User: A tryptophan sits on a helix in the site this nanobody faces, on the HTH CENPB-type domain of bovine Tigger transposable element-derived protein 5.

Target: QRKKMRLANEEEIDRAVYSWFLALRQHGVPLSGPLIQAQAEAFARQIYGPECTFKASHGWFWRWQKRHGISSQR

Starting nanobody: QVQLVESGGGLVQPGGSLRLSCAASGFFSPRSILAFLGWFRQAPGQGLEAVAAILRGGGITYYADSVKGRFTISRDNSKNTLYLQMNSLRAEDTAVYYCAALFIGKEDLDNADLYWGQGTLVTVSS

Here is the predicted structure of the unmutated complex.
Amino acid sequence: QRKKMRLANEEEIDRAVYSWFLALRQHGVPLSGPLIQAQAEAFARQIYGPECTFKASHGWFWRWQKRHGISSQR
Amino acid sequence: QVQLVESGGGLVQPGGSLRLSCAASGFFSPRSILAFLGWFRQAPGQGLEAVAAILRGGGITYYADSVKGRFTISRDNSKNTLYLQMNSLRAEDTAVYYCAALFIGKEDLDNADLYWGQGTLVTVSS
């Protein structure tokens, strides 16, 4: 039950960050890991409220990059 | 459609200051949320560089390392205006500065719309 709710939260955040990332990258904007992580946390607060405890950890960022085939060298 | 208009650029000496403004106008869908509002710059023959941004909710700001401590981003929601205060300007800050806003659907987070201004030129020269 709780595991199912947590997966839905991360999936929505993941998709929002990816849409945001694609929109900016289409214009050649370099996006750093810290900026991507900050944006993910901002989306989480928007979606689930200001008391949301989601953290865009380094592990989350690594999994996000792998899931979307994104290189961190840019 | 949202329109963004930058102003405040100009010629300034090294060490000087400028304040850029970005006025937003047009139709703002109630089904969309402002997810990113920021400043980018492009020097002649160079790619775009993200300078500063306010992330969703106004509680998180981003600054490029090259401008930290010198530039301050701020927003006046009552005027739908974004500002960039630029202090201690250097020759390498010379660029066209663009304002950008990204909107995301409240109930469709895959739907993203990015809007850009036409740019304002900042020249830092002795």
């Amino acid at each position: 039950q709780r595991k199912k709710m947590r997966l839905a939260n991360e999936e929505e955040i993941d998709r929002a960050v990816y849409s945001w990332f694609l929109a900016l990258r289409q214009h050649g904007v370099p996006l750093s890991g810290p900026l991507i992580q900050a944006q993910a946390e901002a989306f989480a607060r928007q979606i689930y409220g200001p008391e949301c405890t989601f953290k865009a950890s380094h592990g989350w960022f690594w999994r996000w990059q792998k899931r979307h085939g994104i290189s961190s060298q840019r | 459609q949202v329109q963004l208009v930058e102003s405040g650029g100009g010629l300034v000496q090294p060490g000087g200051s400028l304040r850029l403004s970005c006025a937003a106008s047009g139709f703002f869908s109630p089904r969309s949320i402002l997810a990113f509002l920021g400043w980018f710059r492009q020097a002649p023959g160079q790619g775009l560089e993200a300078v500063a941004a306010i992330l969703r909710g106004g509680g998180i700001t981003y600054y490029a390392d090259s401008v930290k401590g010198r530039f301050t981003i701020s927003r006046d929601n009552s005027k739908n205006t974004l500002y960039l205060q630029m202090n201690s300007l250097r020759a390498e800050d010379t660029a066209v500065y663009y304002c950008a806003a990204l909107f995301i659907g409240k109930e469709d987070l895959d739907n993203a719309d990015l809007y850009w201004g036409q740019g304002t030129l900042v020249t830092v020269s002795s």

How do they meet?

Reply: That residue is the target's Trp20, and the binder's Phe36 and Leu102 rest against it. The target also offers nonpolar Leu24 and Phe43, and a more polar helical stretch containing Glu41, Arg45 and Gln46. Every structure and binding effect described here is computed, not measured in a laboratory.

User: The binder's Ile104, in CDR3, lies against target Phe43. Evaluate the effect of I104Y on affinity.

Reply: No discernible effect is predicted, so the starting design stays. The tyrosine variant cannot be placed reliably on the target, which leaves its contacts unknown.

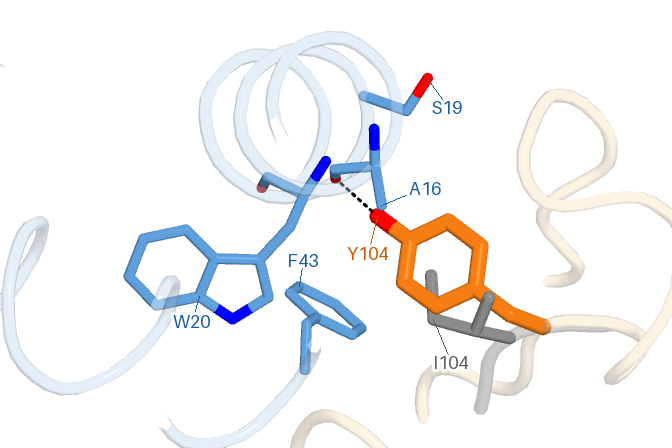
I104Y, with the old side chain gray, the new one orange, and target Ala16, Ser19, Trp20 and Phe43 blue. In every panel, a dashed line is a polar contact in that particular model; the description keeps to bonds found in a majority of the models.

User: Ile60, in CDR2, only grazes target Ala38, Ala42 and Arg45. Does I60T make this a better binder?

Reply: No, it is predicted to be no different, and Ile60 stays. This pose is also too uncertain to interpret.

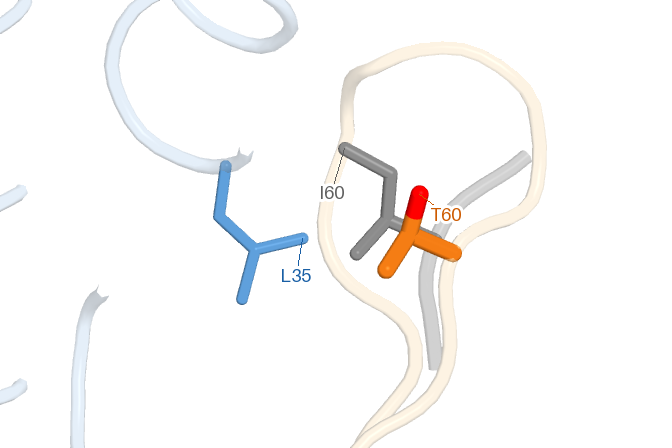
I60T with target Leu35, the old binder laid onto the new pose.

User: Leu102, in CDR3, touches target Trp20. Characterise the binding outcome of L102V.

Reply: Greatly improved binding is predicted, making this the best design so far. Val102 meets both Trp20 and Leu24 of the target. Elsewhere, binder Ile60 reaches target Glu41, binder Ile104 reaches target Ala16, and binder Ala112 makes a backbone hydrogen bond to target Ser19. The shorter side chain may let the surrounding loops settle closer in this design.

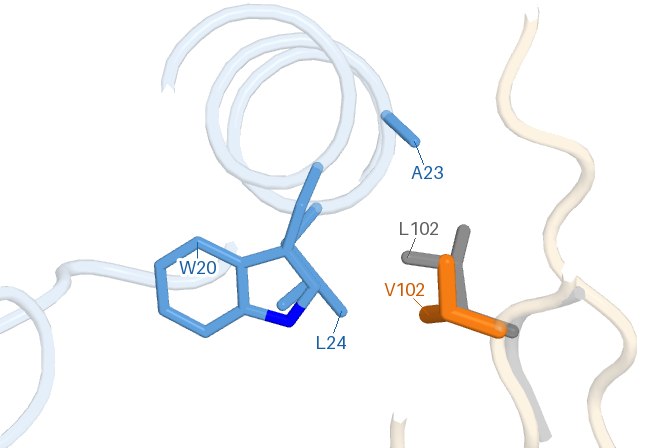
L102V beside target Trp20, Ala23 and Leu24.

User: In CDR3, Lys106 has no lasting target contact, while Leu114 covers target Ala23, Leu24 and His27. Does K106R+L114V help or hurt?

Reply: Neither, by prediction, so the pair is dropped. Arg106 finds no steady partner, and Val114 keeps only Ala23. New contacts from binder Leu55 to target Ala42 and binder Trp116 to target Leu24 may offset the loss.

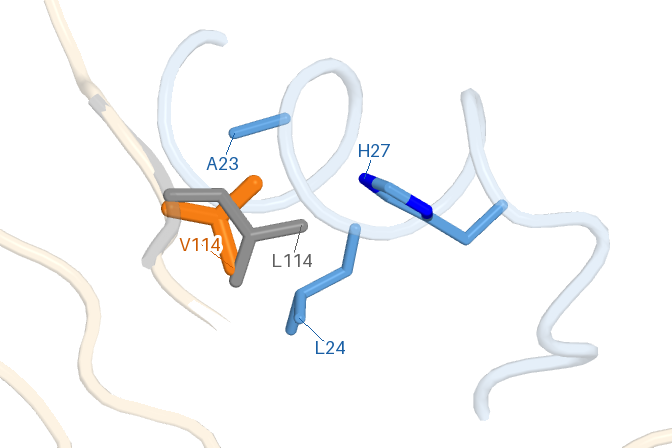
L114V beside target Ala23, Leu24 and His27.

User: Arg56, in CDR2, just brushes target Gln46. Would the R56D candidate be preferred over the best design so far?

Reply: No, the design with arginine is predicted to bind better. Asp56 makes a backbone hydrogen bond to Gln46, and binder Ile60 reaches target Arg45, but these gains do not explain the decline.

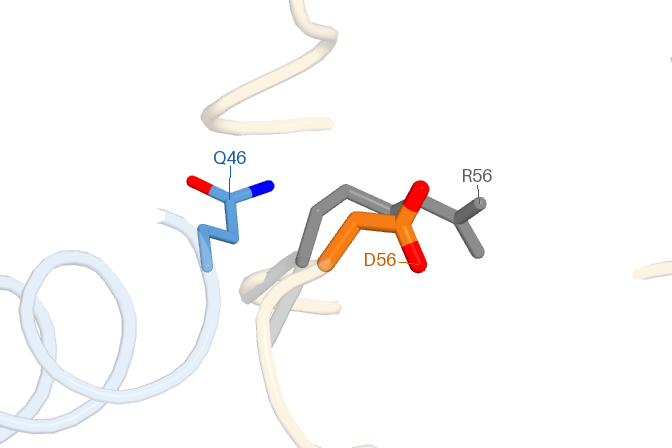
R56D beside target Gln46.

User: Leu37, in CDR1, has no stable contact with the target. What does L37M do to affinity?

Reply: It sharply reduces predicted affinity and is discarded. Met37 has no steady target contact either, yet binder Ile60 loses target Glu41 and Ala42, and binder Val102 loses target Leu24, while other contacts form. Leucine here may support the binding loops from within the nanobody.

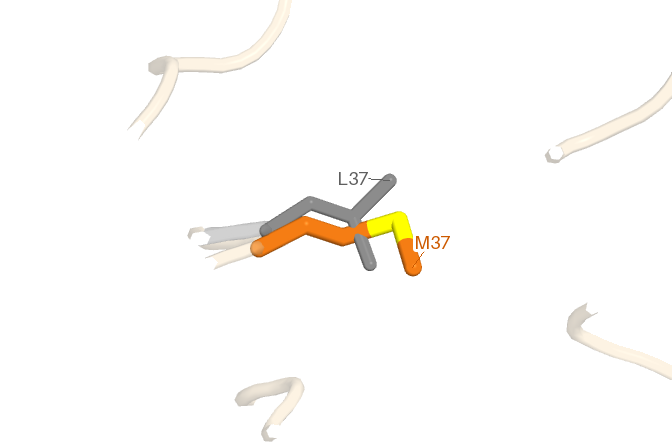
L37M, with no target residue close enough to draw.

User: Back to binder Arg56 and its faint contact with target Gln46. Evaluate the effect of R56Y.

Reply: Predicted affinity decreases, so arginine stays. Tyr56 lies against target Ala42, Arg45 and Gln46 and hydrogen-bonds to Gln46. However, binder Leu34 loses its backbone hydrogen bond to that glutamine, and binder Leu109 and Trp116 lose target Glu12 and His27, respectively. Accommodating the ring may cost more elsewhere than it gains locally.

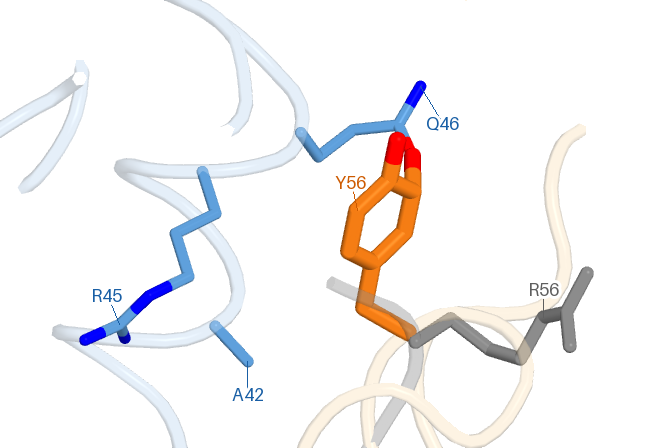
R56Y beside target Ala42, Arg45 and Gln46.

User: Ala35, in CDR1, sits against target Phe43, and binder Arg56 skims target Gln46. Does A35H+R56H make a better binder?

Reply: No, a far worse one in the prediction, and neither mutation is kept. The nanobody adopts a different pose, with His35 on target Phe43 and His56 at target Ala38 and Gln39. Histidine may be too bulky for alanine's place, though the two effects cannot be separated.

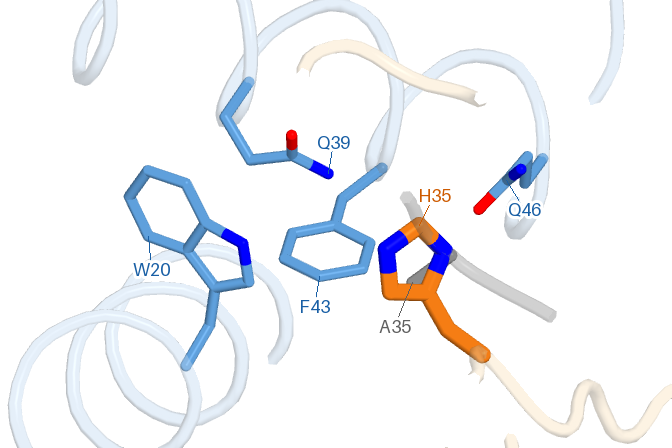
A35H with target Trp20, Gln39, Phe43 and Gln46.

User: Binder Ile60 now touches target Glu41 and Ala42, while Arg56 still grazes target Gln46. Characterise the outcome of R56D+I60S.

Reply: Essentially unchanged binding is predicted, so the pair is not adopted. Asp56 forms a salt bridge with target Arg45 and a backbone hydrogen bond to Gln46, and Ser60 hydrogen-bonds to Arg45. Since R56D alone fares worse, serine seems to compensate, perhaps by giving aspartate access to the arginine.

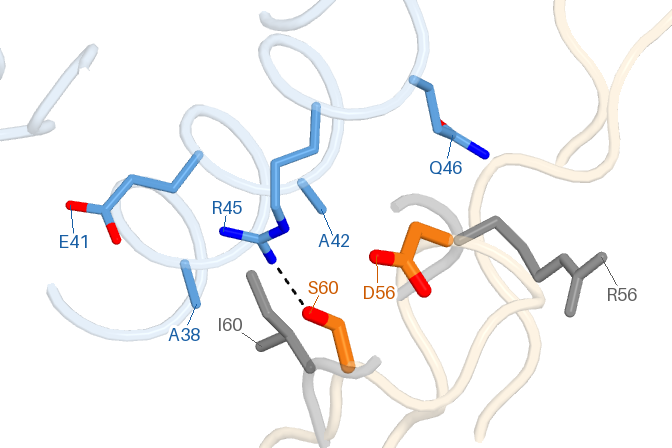
R56D+I60S with target Ala38, Glu41, Ala42, Arg45 and Gln46.

User: Gly57, in CDR2, hardly reaches target Ala42, Arg45 and Gln46. Does G57Y help or hurt?

Reply: It hurts predicted binding, so glycine remains. Tyr57 touches and hydrogen-bonds to Gln46, but binder Leu34 loses its backbone bond there, and binder Ile60 leaves target Glu41 and Ala42. The loop may need glycine's small size or flexibility.

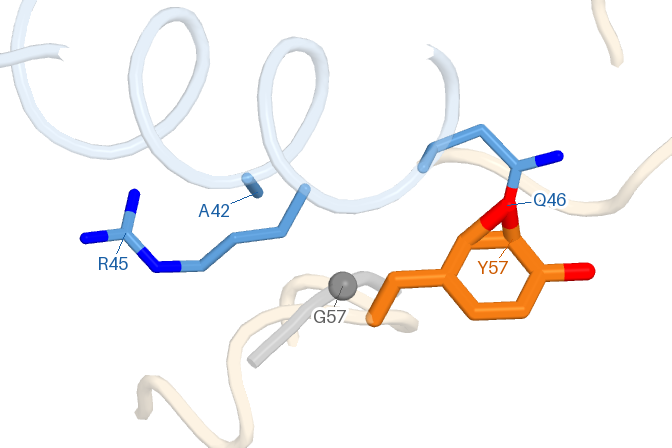
G57Y beside target Ala42, Arg45 and Gln46.

User: Phe36, in CDR1, rests on target Trp20, and binder Ile60 on target Glu41 and Ala42. Would F36M+I60T be preferred over the best design so far?

Reply: No, neither is expected to bind better, so nothing changes. Met36 touches target Trp20 and Leu24, while Thr60 has no steady partner. Binder Ala112 and Trp116 lose their links to target Ser19 and His27, respectively. Gains and losses may cancel.

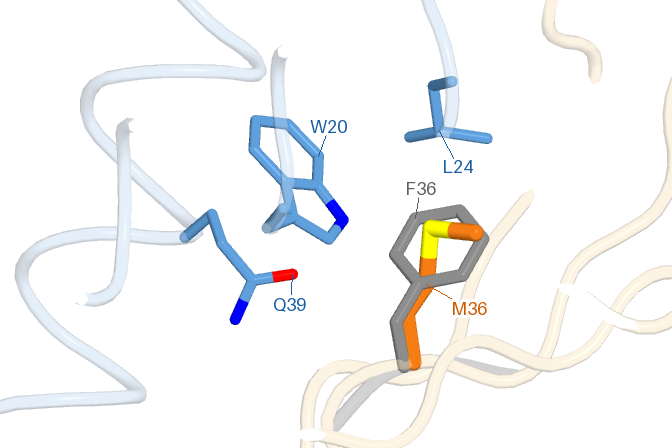
F36M with target Trp20, Leu24 and Gln39.

User: Binder Val102 contacts target Trp20 and Leu24, and binder Arg56 lightly touches target Gln46. What does R56E+V102L do to affinity?

Reply: It leaves predicted affinity about the same, and the pair is set aside. Glu56 has no stable contact, while Leu102 meets target Trp20, Ala23 and Leu24 in a shifted pose. Restoring leucine carries no clear penalty here, so valine's advantage may depend on the pose and the rest of the sequence.

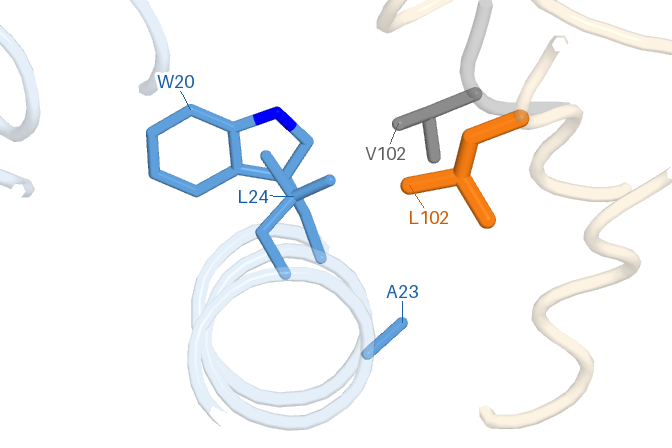
V102L beside target Trp20, Ala23 and Leu24.

User: Asn111, in CDR3, only brushes target Ser19, as binder Arg56 does target Gln46. Evaluate the effect of R56H+N111T.

Reply: Computed affinity decreases, and the candidate is dropped. His56 lies along target Ala42, Arg45 and Gln46, hydrogen-bonding to the Gln46 backbone, while Thr111 remains marginal. Binder Ile60, Leu109 and Ala112 lose their links to target Glu41, Ile47 and Ser19, respectively. As with tyrosine, a ring at 56 may disturb other contacts, though N111T could contribute.

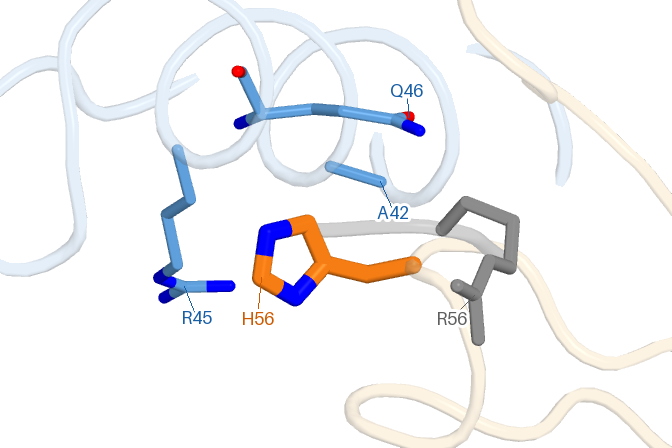
R56H beside target Ala42, Arg45 and Gln46.

User: Ile33, in CDR1, touches target Gln46, and binder Leu114 covers target Ala23, Leu24 and His27. Does I33F+L114V make a better binder?

Reply: Yes, slightly, by prediction, and it becomes the best design so far. Phe33 keeps Gln46 and adds target Phe43, while Val114 holds only Ala23. Binder Ile104 trades target Ala16 for Trp20, and binder Leu34 and Ala112 lose their backbone bonds to the target. The meeting of aromatic rings plausibly helps, since L114V brings no gain alongside K106R, but I33F is never tried alone.

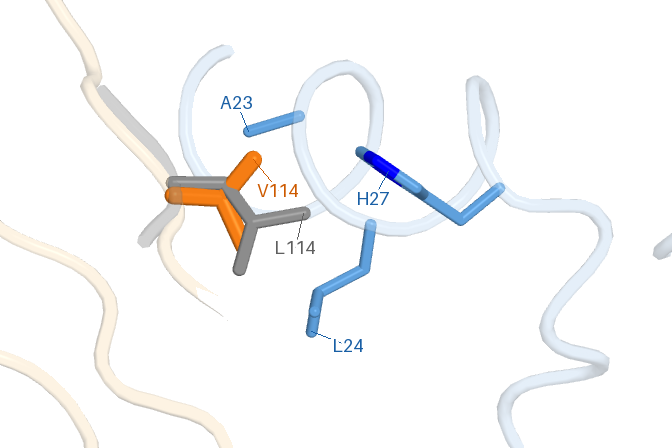
L114V with target Ala23, Leu24 and His27.

User: In that design, binder Phe36 rests on target Trp20, and binder Arg56 on target Gln46. Characterise the outcome of F36M+R56D.

Reply: Slightly improved binding is predicted, and both mutations carry forward. Met36 spans target Trp20 and Leu35, Asp56 only grazes target Ala42 and Gln46, and binder Phe40 loses target Leu24. Flexible methionine may suit this nonpolar surface, but neither mutation can take sole credit, and neither improves its earlier candidates.

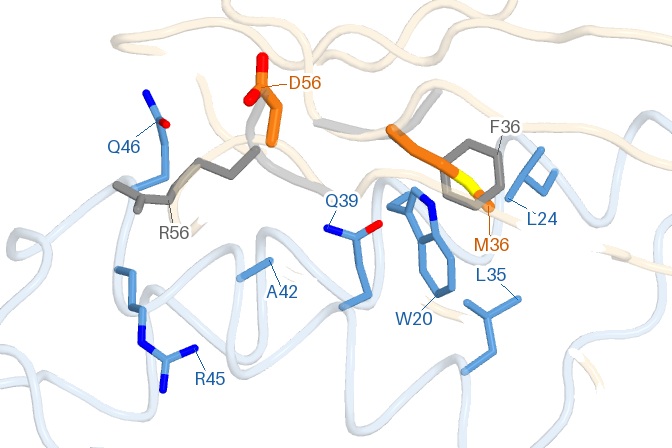
F36M+R56D with target residues including Trp20, Leu35, Ala42 and Gln46.

User: Binder Phe33 meets target Phe43 and Gln46, and binder Ile60 meets target Glu41 and Ala42. Does F33T+I60D help or hurt?

Reply: Neither, according to the prediction, so the pair is not kept. Thr33 loses Phe43 and scarcely reaches Gln46, while Asp60 forms a salt bridge with target Arg45. That bridge and new hydrogen bonds from binder Leu34 and Tyr62 may balance the lost packing.

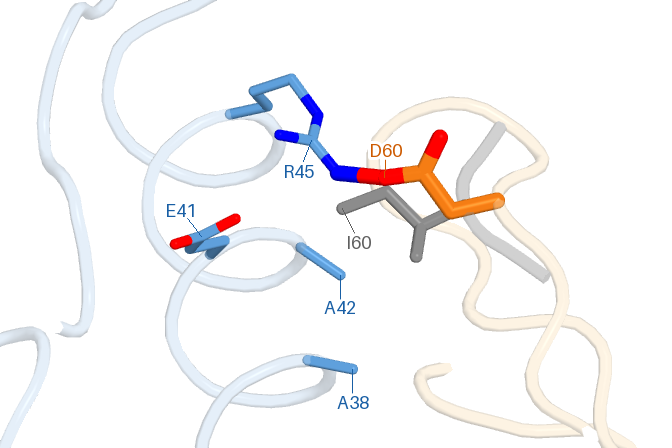
I60D with target Ala38, Glu41, Ala42 and Arg45.

User: Which design is best overall?

Reply: The one carrying I33F+F36M+R56D+L102V+L114V. It is predicted to bind far better than the start, with L102V the largest step, and its interface is modelled with confidence.

Final nanobody: QVQLVESGGGLVQPGGSLRLSCAASGFFSPRSFLAMLGWFRQAPGQGLEAVAAILDGGGITYYADSVKGRFTISRDNSKNTLYLQMNSLRAEDTAVYYCAAVFIGKEDLDNADVYWGQGTLVTVSS

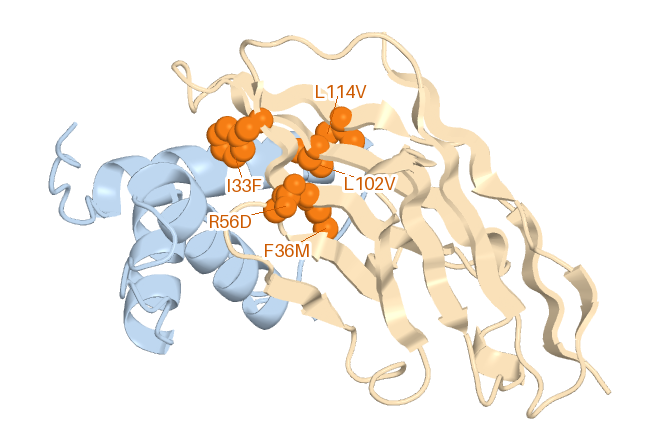
The final complex, with the target pale blue, the binder pale orange, and side chains that differ from the start as orange spheres.

User: What does this target want from a binder?

Reply: The predictions favor closely fitted nonpolar side chains around target Trp20 and Phe43. The binder covers the tryptophan with flexible Met36 and compact Val102, and the phenylalanine with aromatic Phe33 and small Ala35, while its Ile104 touches both.

Around that centre, they favor hydrophobic framework residues Phe40, Leu48 and Trp116 against target Val29, and CDR2's Leu55, Ile60 and Tyr62 along the target helix from Leu35 to Ala42. In CDR3, Leu109 covers target Glu12, Ala16 and Ile47, and acidic Asp110 pairs with target Arg15, although neither binder position is varied.

The predictions argue against replacing binder Leu37 with methionine or putting rings at binder positions 56 and 57, and possibly 35. Aspartate at 56 is tolerated only alongside other mutations, and candidates with a salt bridge to target Arg45 show no net predicted gain. An added contact on that polar stretch needs weighing against whatever it displaces elsewhere.